Varying an antibody against a putative acyl carrier protein

The starting design is an antibody Fv, a pair of heavy and light variable domains, and modelling cannot say with confidence where it sits on its target, a putative bacterial acyl carrier protein. Every structure and binding outcome here comes from computation rather than experiment.

Target: MNAKSQPPVRETILRVLSDVVPNADTQAIKPDISFHDQIELDSIDFLRLMMSLEKELGVTIFDFDYPKLSTLKGCENYLTERATTAA

Starting design: VH: QVQLVQSGAEVKKPGSSVKVSCKASGGTDDNYAISWVRQAPGQGLEYLGYIALLKSITNYNEKFKGRVTITADKSTSTAYMELSSLRSEDTAVYYCARIDIRTIADGRAMDVWGQGTMVTVSS VL: DVVMTQSPLSLPVTLGQPASISCRSSQSVLRSNGITYLNWFQQRPGQSPRRLIYKMSNRASGVPDRFSGSGSGTDFTLKISRVEAEDVGVYYCMQSRHGPYTFGQGTKLEIK

This is the structural model for those sequences.
Amino acid sequence: MNAKSQPPVRETILRVLSDVVPNADTQAIKPDISFHDQIELDSIDFLRLMMSLEKELGVTIFDFDYPKLSTLKGCENYLTERATTAA
Amino acid sequence: QVQLVQSGAEVKKPGSSVKVSCKASGGTDDNYAISWVRQAPGQGLEYLGYIALLKSITNYNEKFKGRVTITADKSTSTAYMELSSLRSEDTAVYYCARIDIRTIADGRAMDVWGQGTMVTVSS
Amino acid sequence: DVVMTQSPLSLPVTLGQPASISCRSSQSVLRSNGITYLNWFQQRPGQSPRRLIYKMSNRASGVPDRFSGSGSGTDFTLKISRVEAEDVGVYYCMQSRHGPYTFGQGTKLEIK
């Protein structure tokens, strides 16, 4: 029941991303390419993305880990691990 | 009331480095960035970069990449700008200026400026 | 880099008369979120710059209502409805839509 009791992390990441960068085509995002290399996202946008993900998912993202979250795959891996270990 | 206080004037020789400090006081800094802007004598303003003070996110003007380094000391609310391989053309007043990065605020404009630090590069 | 072009570069004005400063960007500074990242700063003689206008038309706190900003995605105007002696200085537009942030050349306002 753990997988069914948790919202899909990728869906949350993409929804929050579209709130921060409204013109991003989330269906075209390649999971292992940096966000900066494929969408209009600057350093302030990235900080806002990190803060919104913390709020939405109830997790802490440490600032020294931010490089790990530069891709959709990296966000998914990091946030999935944090959500399952916080219990 | 937020204030930005910078370190004192510097006289440097070509080829050396300078490190200017900018201490923020009078508020919390977790939702702010410190930017750096310079002004050569009688000239306009030129953006160097910023650092999100408590989050270690930087942005640089690529014109200065390789010569400028912006860092922060979170415990003292102090940002630093170091410019290396100094040339006479680097003679300028260097300002720090706060950018409010909160979503409700503007998030992209300098709202509080330091007093400026004169850096003179001469042989 | 986005080039910001101000006009005029020198602006002598009679006290009490209006003043208008133009700023043009080489690219749109309107973001898809509907925000135009165009800012105006004032630098009085011997002082640090101070923010006058942000997001094209919003006055910063403590800025008199005789200052107003307007424009489009590439053409912007700062207006002073009645120039006062304290308005002497250099005025800069700045865009913060695209990295690196870039300033106009400045417009020196002086009383004639």
């Amino acid at each position: 029941m753990n997988a069914k009791s948790q919202p899909p992390v990728r869906e949350t990441i993409l929804r929050v991303l579209s709130d921060v960068v409204p013109n991003a085509d989330t269906q075209a995002i390649k999971p292992d390419i940096s966000f900066h290399d494929q969408i209009e996202l600057d350093s302030i946008d990235f900080l806002r993305l990190m803060m919104s993900l913390e709020k939405e998912l109830g997790v802490t993202i440490f600032d020294f880990d931010y490089p790990k979250l530069s891709t959709l795959k990296g966000c998914e891996n990091y946030l999935t691990e944090r959500a399952t270990t916080a219990a | 009331q937020v204030q930005l206080v910078q370190s004192g004037a510097e006289v440097k020789k070509p080829g050396s480095s300078v490190k200017v400090s900018c201490k923020a006081s009078g508020g919390t800094d977790d939702n702010y960035a410190i930017s750096w802007v310079r002004q050569a004598p009688g000239q306009g303003l030129e953006y160097l970069g910023y650092i999100a003070l408590l989050k270690s996110i930087t942005n640089y003007n690529e014109k200065f990449k390789g010569r400028v380094t912006i860092t922060a000391d979170k415990s003292t609310s102090t940002a630093y700008m170091e410019l290396s391989s100094l040339r006479s053309e680097d003679t300028a007043v260097y300002y720090c200026a706060r950018i409010d990065i909160r979503t409700i605020a503007d998030g992209r404009a300098m709202d509080v400026w330091g007093q400026g630090t004169m850096v003179t590069v001469s042989s | 880099d986005v080039v910001m072009t101000q006009s005029p570069l020198s602006l002598p004005v009679t006290l009490g008369q209006p003043a208008s400063i133009s700023c043009r960007s080489s690219q749109s500074v309107l973001r898809s979120n509907g925000i135009t990242y165009l800012n105006w700063f004032q630098q009085r003689p011997g002082q640090s710059p101070r923010r006058l206008i942000y997001k094209m038309s919003n006055r910063a706190s403590g800025v008199p209502d005789r200052f107003s900003g307007s424009g489009s995605g590439t053409d912007f105007t700062l207006k002073i409805s009645r120039v006062e002696a304290e308005d002497v200085g250099v005025y800069y537009c700045m865009q913060s839509r695209h990295g690196p942030y870039t300033f106009g050349q400045g417009t020196k306002l002086e009383i004639k």

Binder residues carry H: for heavy or L: for light, while target residues have no prefix. Numbering is sequential along each chain. Each mutant is built on and compared with the template, the best design so far.

The first edit is H:Ile57Phe in CDR-H2, where the uncertain pose leaves isoleucine with no assignable partners. Does the mutant bind more or less avidly?

Prediction: More avidly, it seems, and it becomes the template. The ring rests against Ser43, Leu47 and Tyr66. A broad aromatic side chain probably suits this largely hydrophobic, helical patch.

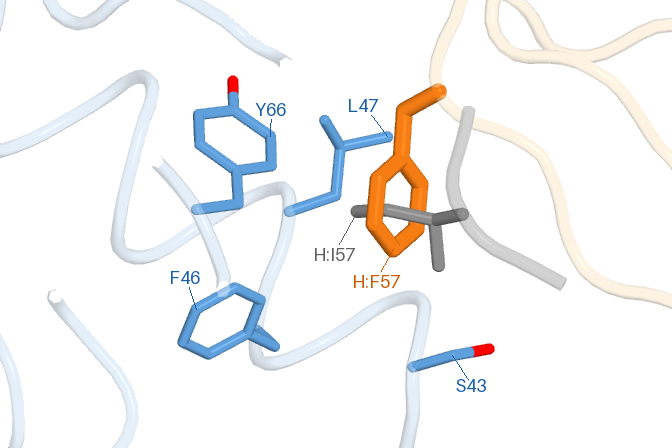
H:Ile57Phe, with the old side chain gray, the new one orange, and target residues Ser43, Phe46, Leu47 and Tyr66 blue. Throughout, dashed lines are the polar contacts of just the one model drawn; the text counts only contacts that most of the models share.

In CDR-L3, L:Gly99Glu replaces a glycine with no lasting target contact. Does affinity improve?

Prediction: Yes, modelled affinity improves, and the edit stays. Glutamate lies against Ser43 and hydrogen-bonds to its backbone and side chain. Those bonds apparently outweigh repulsion from the similarly charged Asp42 nearby.

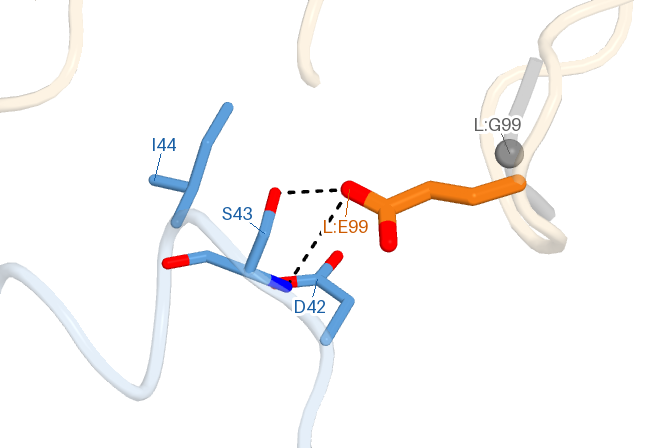
L:Gly99Glu beside target Asp42, Ser43 and Ile44.

L:Ile35Asp changes a CDR-L1 isoleucine that has no consistent hold on the target. Does it tend to improve or spoil binding?

Prediction: It tends to improve it, and joins the template. Aspartate finds no regular partner either, although L:Asn33 now meets Pro22. The loop may settle differently, but direct contacts do not explain the gain.

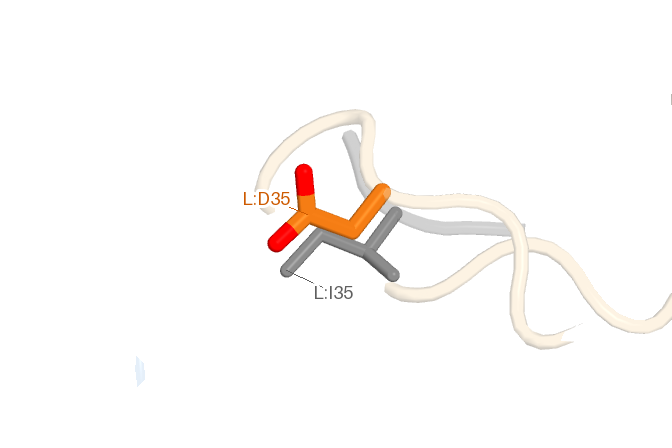
L:Ile35Asp, with no target residue close enough to draw.

H:Phe57Ile removes a ring that, in this template, touches Ser43, Phe46, Leu47 and Tyr66. Is binding tighter, looser or the same?

Prediction: Much looser, so phenylalanine stays. Isoleucine reaches Leu47 and Tyr66 but misses Ser43 and Phe46. H:Tyr50 and H:Asn59 also lose their contacts with Ser43, while H:Lys55 and H:Lys74 pick up Asp63. The ring likely helps seat the whole loop.

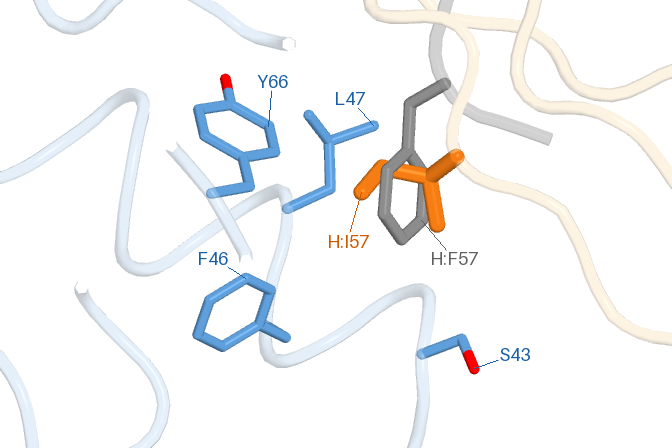
H:Phe57Ile among target Ser43, Phe46, Leu47 and Tyr66.

H:Asn59Leu and L:Arg31Trp come together. The CDR-H2 asparagine touches Ser43. The CDR-L1 arginine leans on Pro22, hydrogen-bonds to the Glu40 backbone and forms salt bridges with Glu40 and Asp45. How would binding shift?

Prediction: It would likely weaken sharply, and neither edit is kept. Leucine only grazes Ser43, while tryptophan lies against Glu40, Leu41 and Asp42 without arginine's polar bonds. Losing a positive charge beside this acidic stretch is a plausible cause, though the edits' effects cannot be separated.

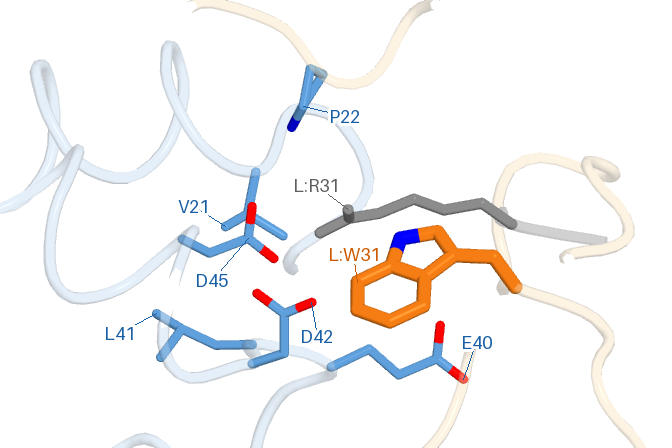
L:Arg31Trp near target Pro22, Glu40, Leu41, Asp42 and Asp45.

Another mutant pairs H:Asn59Gly with H:Ile104Leu, changing the asparagine against Ser43 and a CDR-H3 isoleucine against Pro22. Does it bind more or less avidly?

Prediction: Apparently neither, and the template stands. Glycine lets go of Ser43, leucine merely brushes Val20, Asp45 and Arg48, and L:Glu99 gains contact with Asp42. Unless the edits offset each other, neither original side chain seems essential. The L:Arg31 salt bridge to Glu40 also disappears without evident cost.

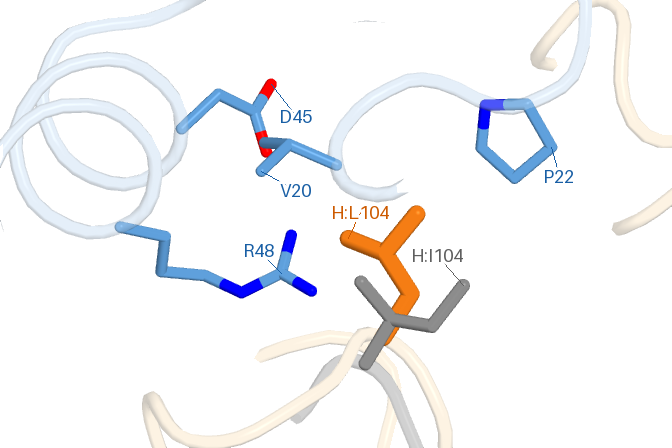
H:Ile104Leu with target Val20, Pro22, Asp45 and Arg48.

H:Tyr50Arg replaces a CDR-H2 tyrosine that presses on Ile44 and hydrogen-bonds to Ser43 and the Ile44 backbone. Does affinity improve?

Prediction: No, computed affinity drops, and tyrosine remains. Arginine still bonds to Ser43 and touches Ile44, but the backbone bond goes, and H:Asn59 and H:Ile101 slip off Ser43 and Leu47 respectively. A flexible, charged chain is probably a poorer neighbor for hydrophobic Ile44 than a ring.

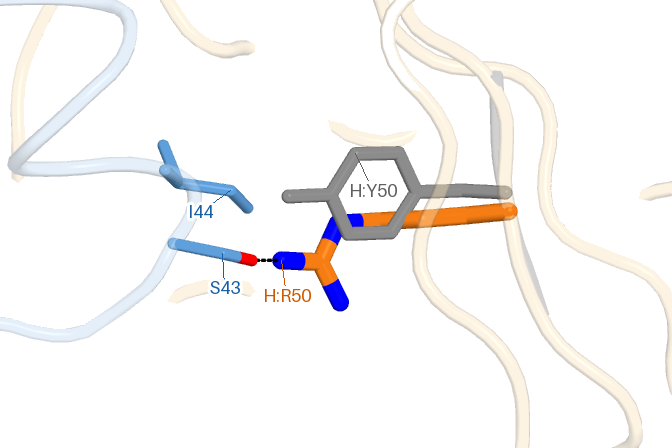
H:Tyr50Arg beside target Ser43 and Ile44.

L:Glu99Phe exchanges the glutamate that bonds to Ser43, close to Asp42, for an uncharged ring. Does this improve or spoil binding?

Prediction: It spoils it badly, so the template is unchanged. Phenylalanine makes no sustained contact, and H:Tyr50 and H:Asn59 lose their hold on Ser43 too. Relieving charge repulsion seems poor compensation for losing the hydrogen bonds.

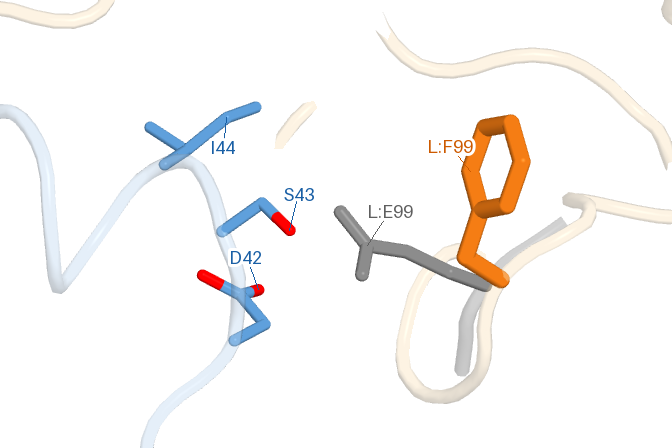
L:Glu99Phe with target Asp42, Ser43 and Ile44.

L:Glu99Gly removes that same Ser43-bonding side chain altogether. What is the verdict: tighter, looser or the same?

Prediction: Far looser, and glutamate stays. Glycine does not engage the target, L:Arg31 loses its Glu40 salt bridge, and L:Asn33 leaves Pro22. Since tiny and bulky replacements both fare badly, the missing polar group is a likelier explanation than crowding.

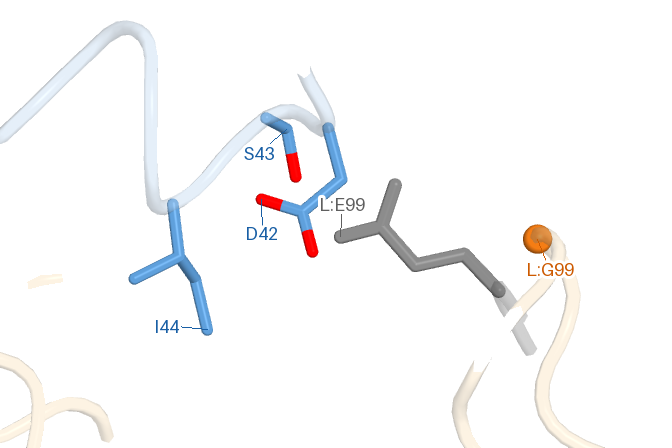
L:Glu99Gly near target Asp42, Ser43 and Ile44.

H:Lys55Met alters a CDR-H2 lysine that lies along Leu47 and forms a salt bridge with Glu54. How would binding shift?

Prediction: It would likely weaken, so lysine is retained. Methionine touches Leu47, Met51, Glu54 and Tyr66 but cannot form a salt bridge, and the one between L:Arg31 and Glu40 also lapses. Charge pairing appears to be worth more here than wider hydrophobic contact.

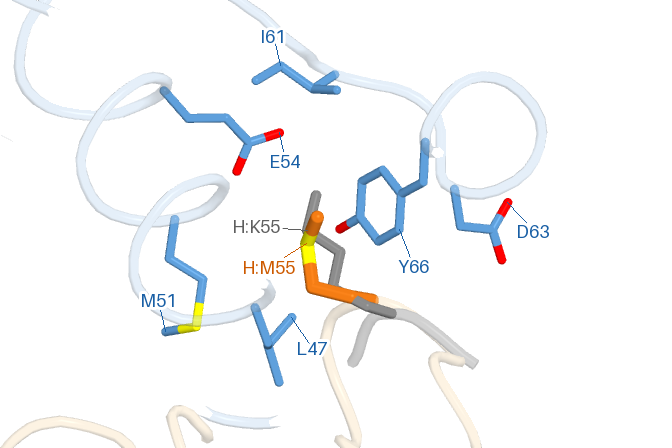
H:Lys55Met among target residues including Leu47, Met51, Glu54 and Tyr66.

H:Thr103Trp accompanies L:Arg31Met. The CDR-H3 threonine just skims Arg48, while the arginine engages Pro22, Glu40 and Asp45. Does this mutant bind more or less avidly?

Prediction: Far less avidly, it seems, and both edits are dropped. No reliable pose emerges, so there are no new contacts to interpret. Lost charge, added bulk or both could be responsible.

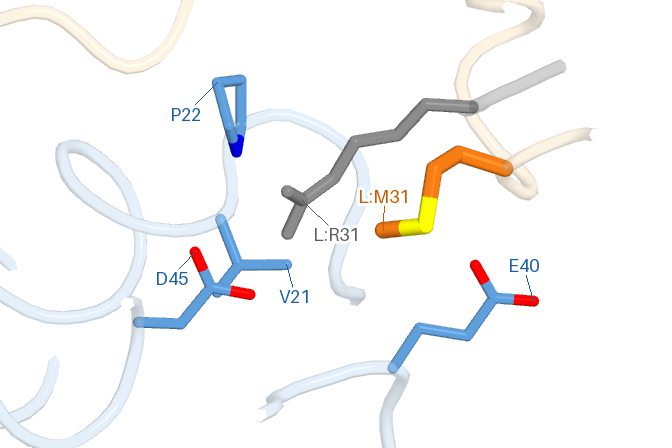
L:Arg31Met with target Val21, Pro22, Glu40 and Asp45.

H:Arg108Gly removes a CDR-H3 side chain that touches Ile44 and forms salt bridges with Asp42 and Asp45. Does affinity improve?

Prediction: No, expected affinity falls, and the template holds. Glycine offers no stable contact. H:Ile104 takes up Ile44 and L:Arg31 pairs with Asp42, but the backbones of H:Ile101 and H:Arg102 lose their hydrogen bonds to Arg48. A large side chain here may both grip the target and support the loop.

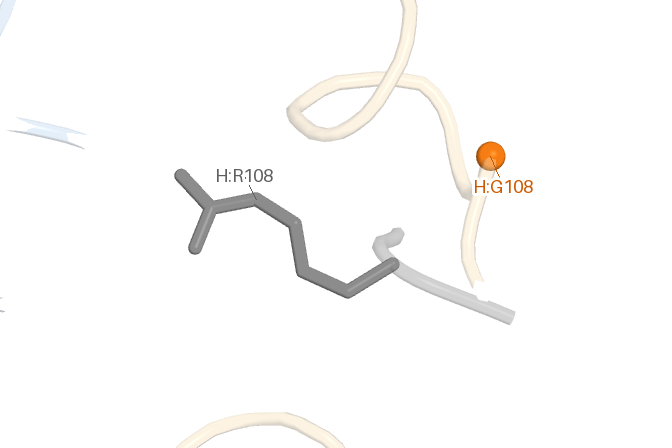
H:Arg108Gly, with the old binder laid onto the new pose and no target residue close enough to draw.

H:Ala33Val and H:Arg108Tyr change a CDR-H1 alanine with no regular target partner and the arginine spanning Asp42, Ile44 and Asp45. Does the pair tend to improve or spoil binding?

Prediction: It tends to improve it, and both edits enter the template. Valine lightly touches Ile44 and Leu47. Tyrosine nestles against Ile44 and Arg48 and hydrogen-bonds to Asp45 and Arg48, while L:Arg31 picks up Asp42. Tyrosine's mix of ring and hydroxyl may suit this mixed surface, but neither edit can take sole credit.

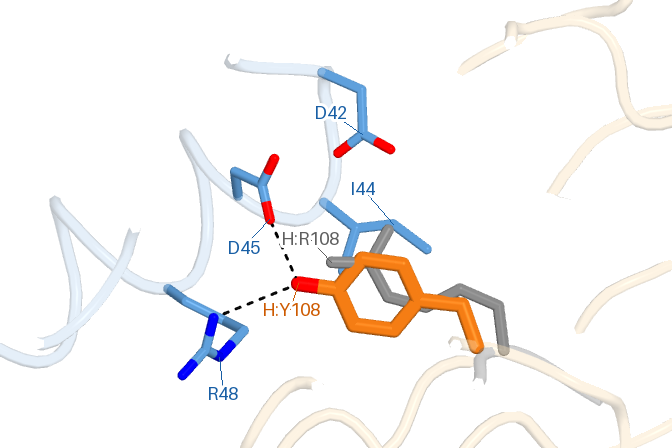
H:Arg108Tyr beside target Asp42, Ile44, Asp45 and Arg48.

H:Tyr108Gly keeps H:Val33 while removing the ring that meets Ile44, Asp45 and Arg48. Is binding tighter, looser or the same?

Prediction: Much looser, so tyrosine stays. Glycine maintains none of those contacts, and H:Phe57 reaching Phe46 does not compensate. This suggests tyrosine contributes substantially, though it does not isolate any advantage over arginine.

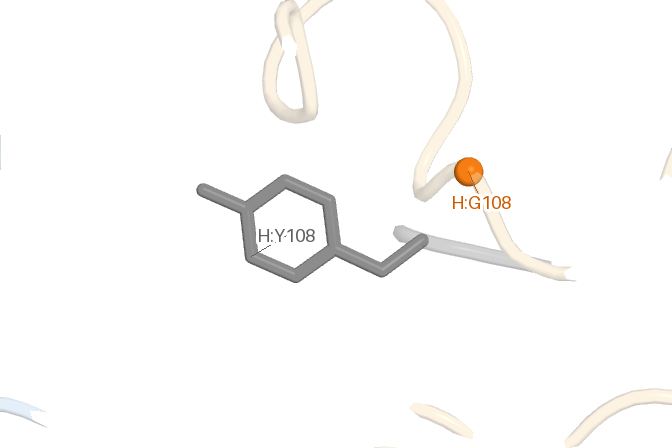
H:Tyr108Gly, with the old binder overlaid on the new pose and no target residue near enough to show.

H:Tyr50Phe keeps the ring against Ile44 but deletes the hydroxyl that bonds to Ser43 and the Ile44 backbone. How would binding shift?

Prediction: It would probably stay about the same, and the template keeps tyrosine. Phenylalanine sits against Ser43 and Ile44, and H:Asn59 now hydrogen-bonds to Ser43. Taken with the arginine result, this implies the ring matters more than its hydroxyl.

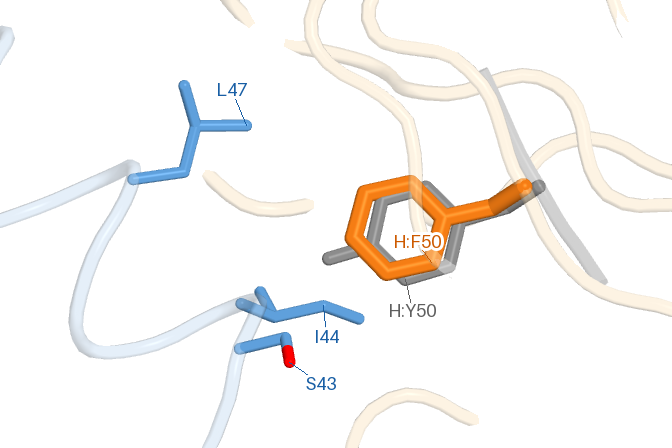
H:Tyr50Phe near target Ser43, Ile44 and Leu47.

The best design overall carries H:Ala33Val, H:Ile57Phe, H:Arg108Tyr, L:Ile35Asp and L:Gly99Glu. Its predicted binding is far better than the start's, and its interface is confidently modelled.

Final design: VH: QVQLVQSGAEVKKPGSSVKVSCKASGGTDDNYVISWVRQAPGQGLEYLGYIALLKSFTNYNEKFKGRVTITADKSTSTAYMELSSLRSEDTAVYYCARIDIRTIADGYAMDVWGQGTMVTVSS VL: DVVMTQSPLSLPVTLGQPASISCRSSQSVLRSNGDTYLNWFQQRPGQSPRRLIYKMSNRASGVPDRFSGSGSGTDFTLKISRVEAEDVGVYYCMQSRHEPYTFGQGTKLEIK

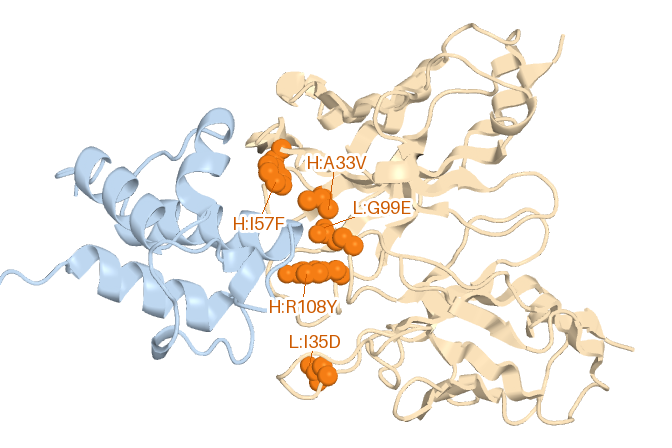
The whole final complex, with the target pale blue, the binder pale orange and side chains that differ from the start as orange spheres.

The predictions favor a binder that covers the helix from Ser43 to Arg48 with aromatic rings: phenylalanine at H:57 against Leu47 and neighboring Tyr66, tyrosine or phenylalanine at H:50 against Ile44, and tyrosine at H:108, assessed alongside valine at H:33. H:Ile99 and H:Ile101 add hydrophobic contact, though neither is varied here.

Around that core, they favor glutamate at L:99 to hydrogen-bond with Ser43, lysine at H:55 for Glu54 and, judging only from paired edits, arginine at L:31 for the acidic stretch of Glu40, Asp42 and Asp45. Aspartate is preferred to isoleucine at L:35, perhaps indirectly, while H:59 and H:104 look more tolerant. The changes to avoid are giving up the rings at H:50 or H:57, shrinking H:108 or L:99 to glycine, and trading well-placed charged side chains for hydrophobic ones.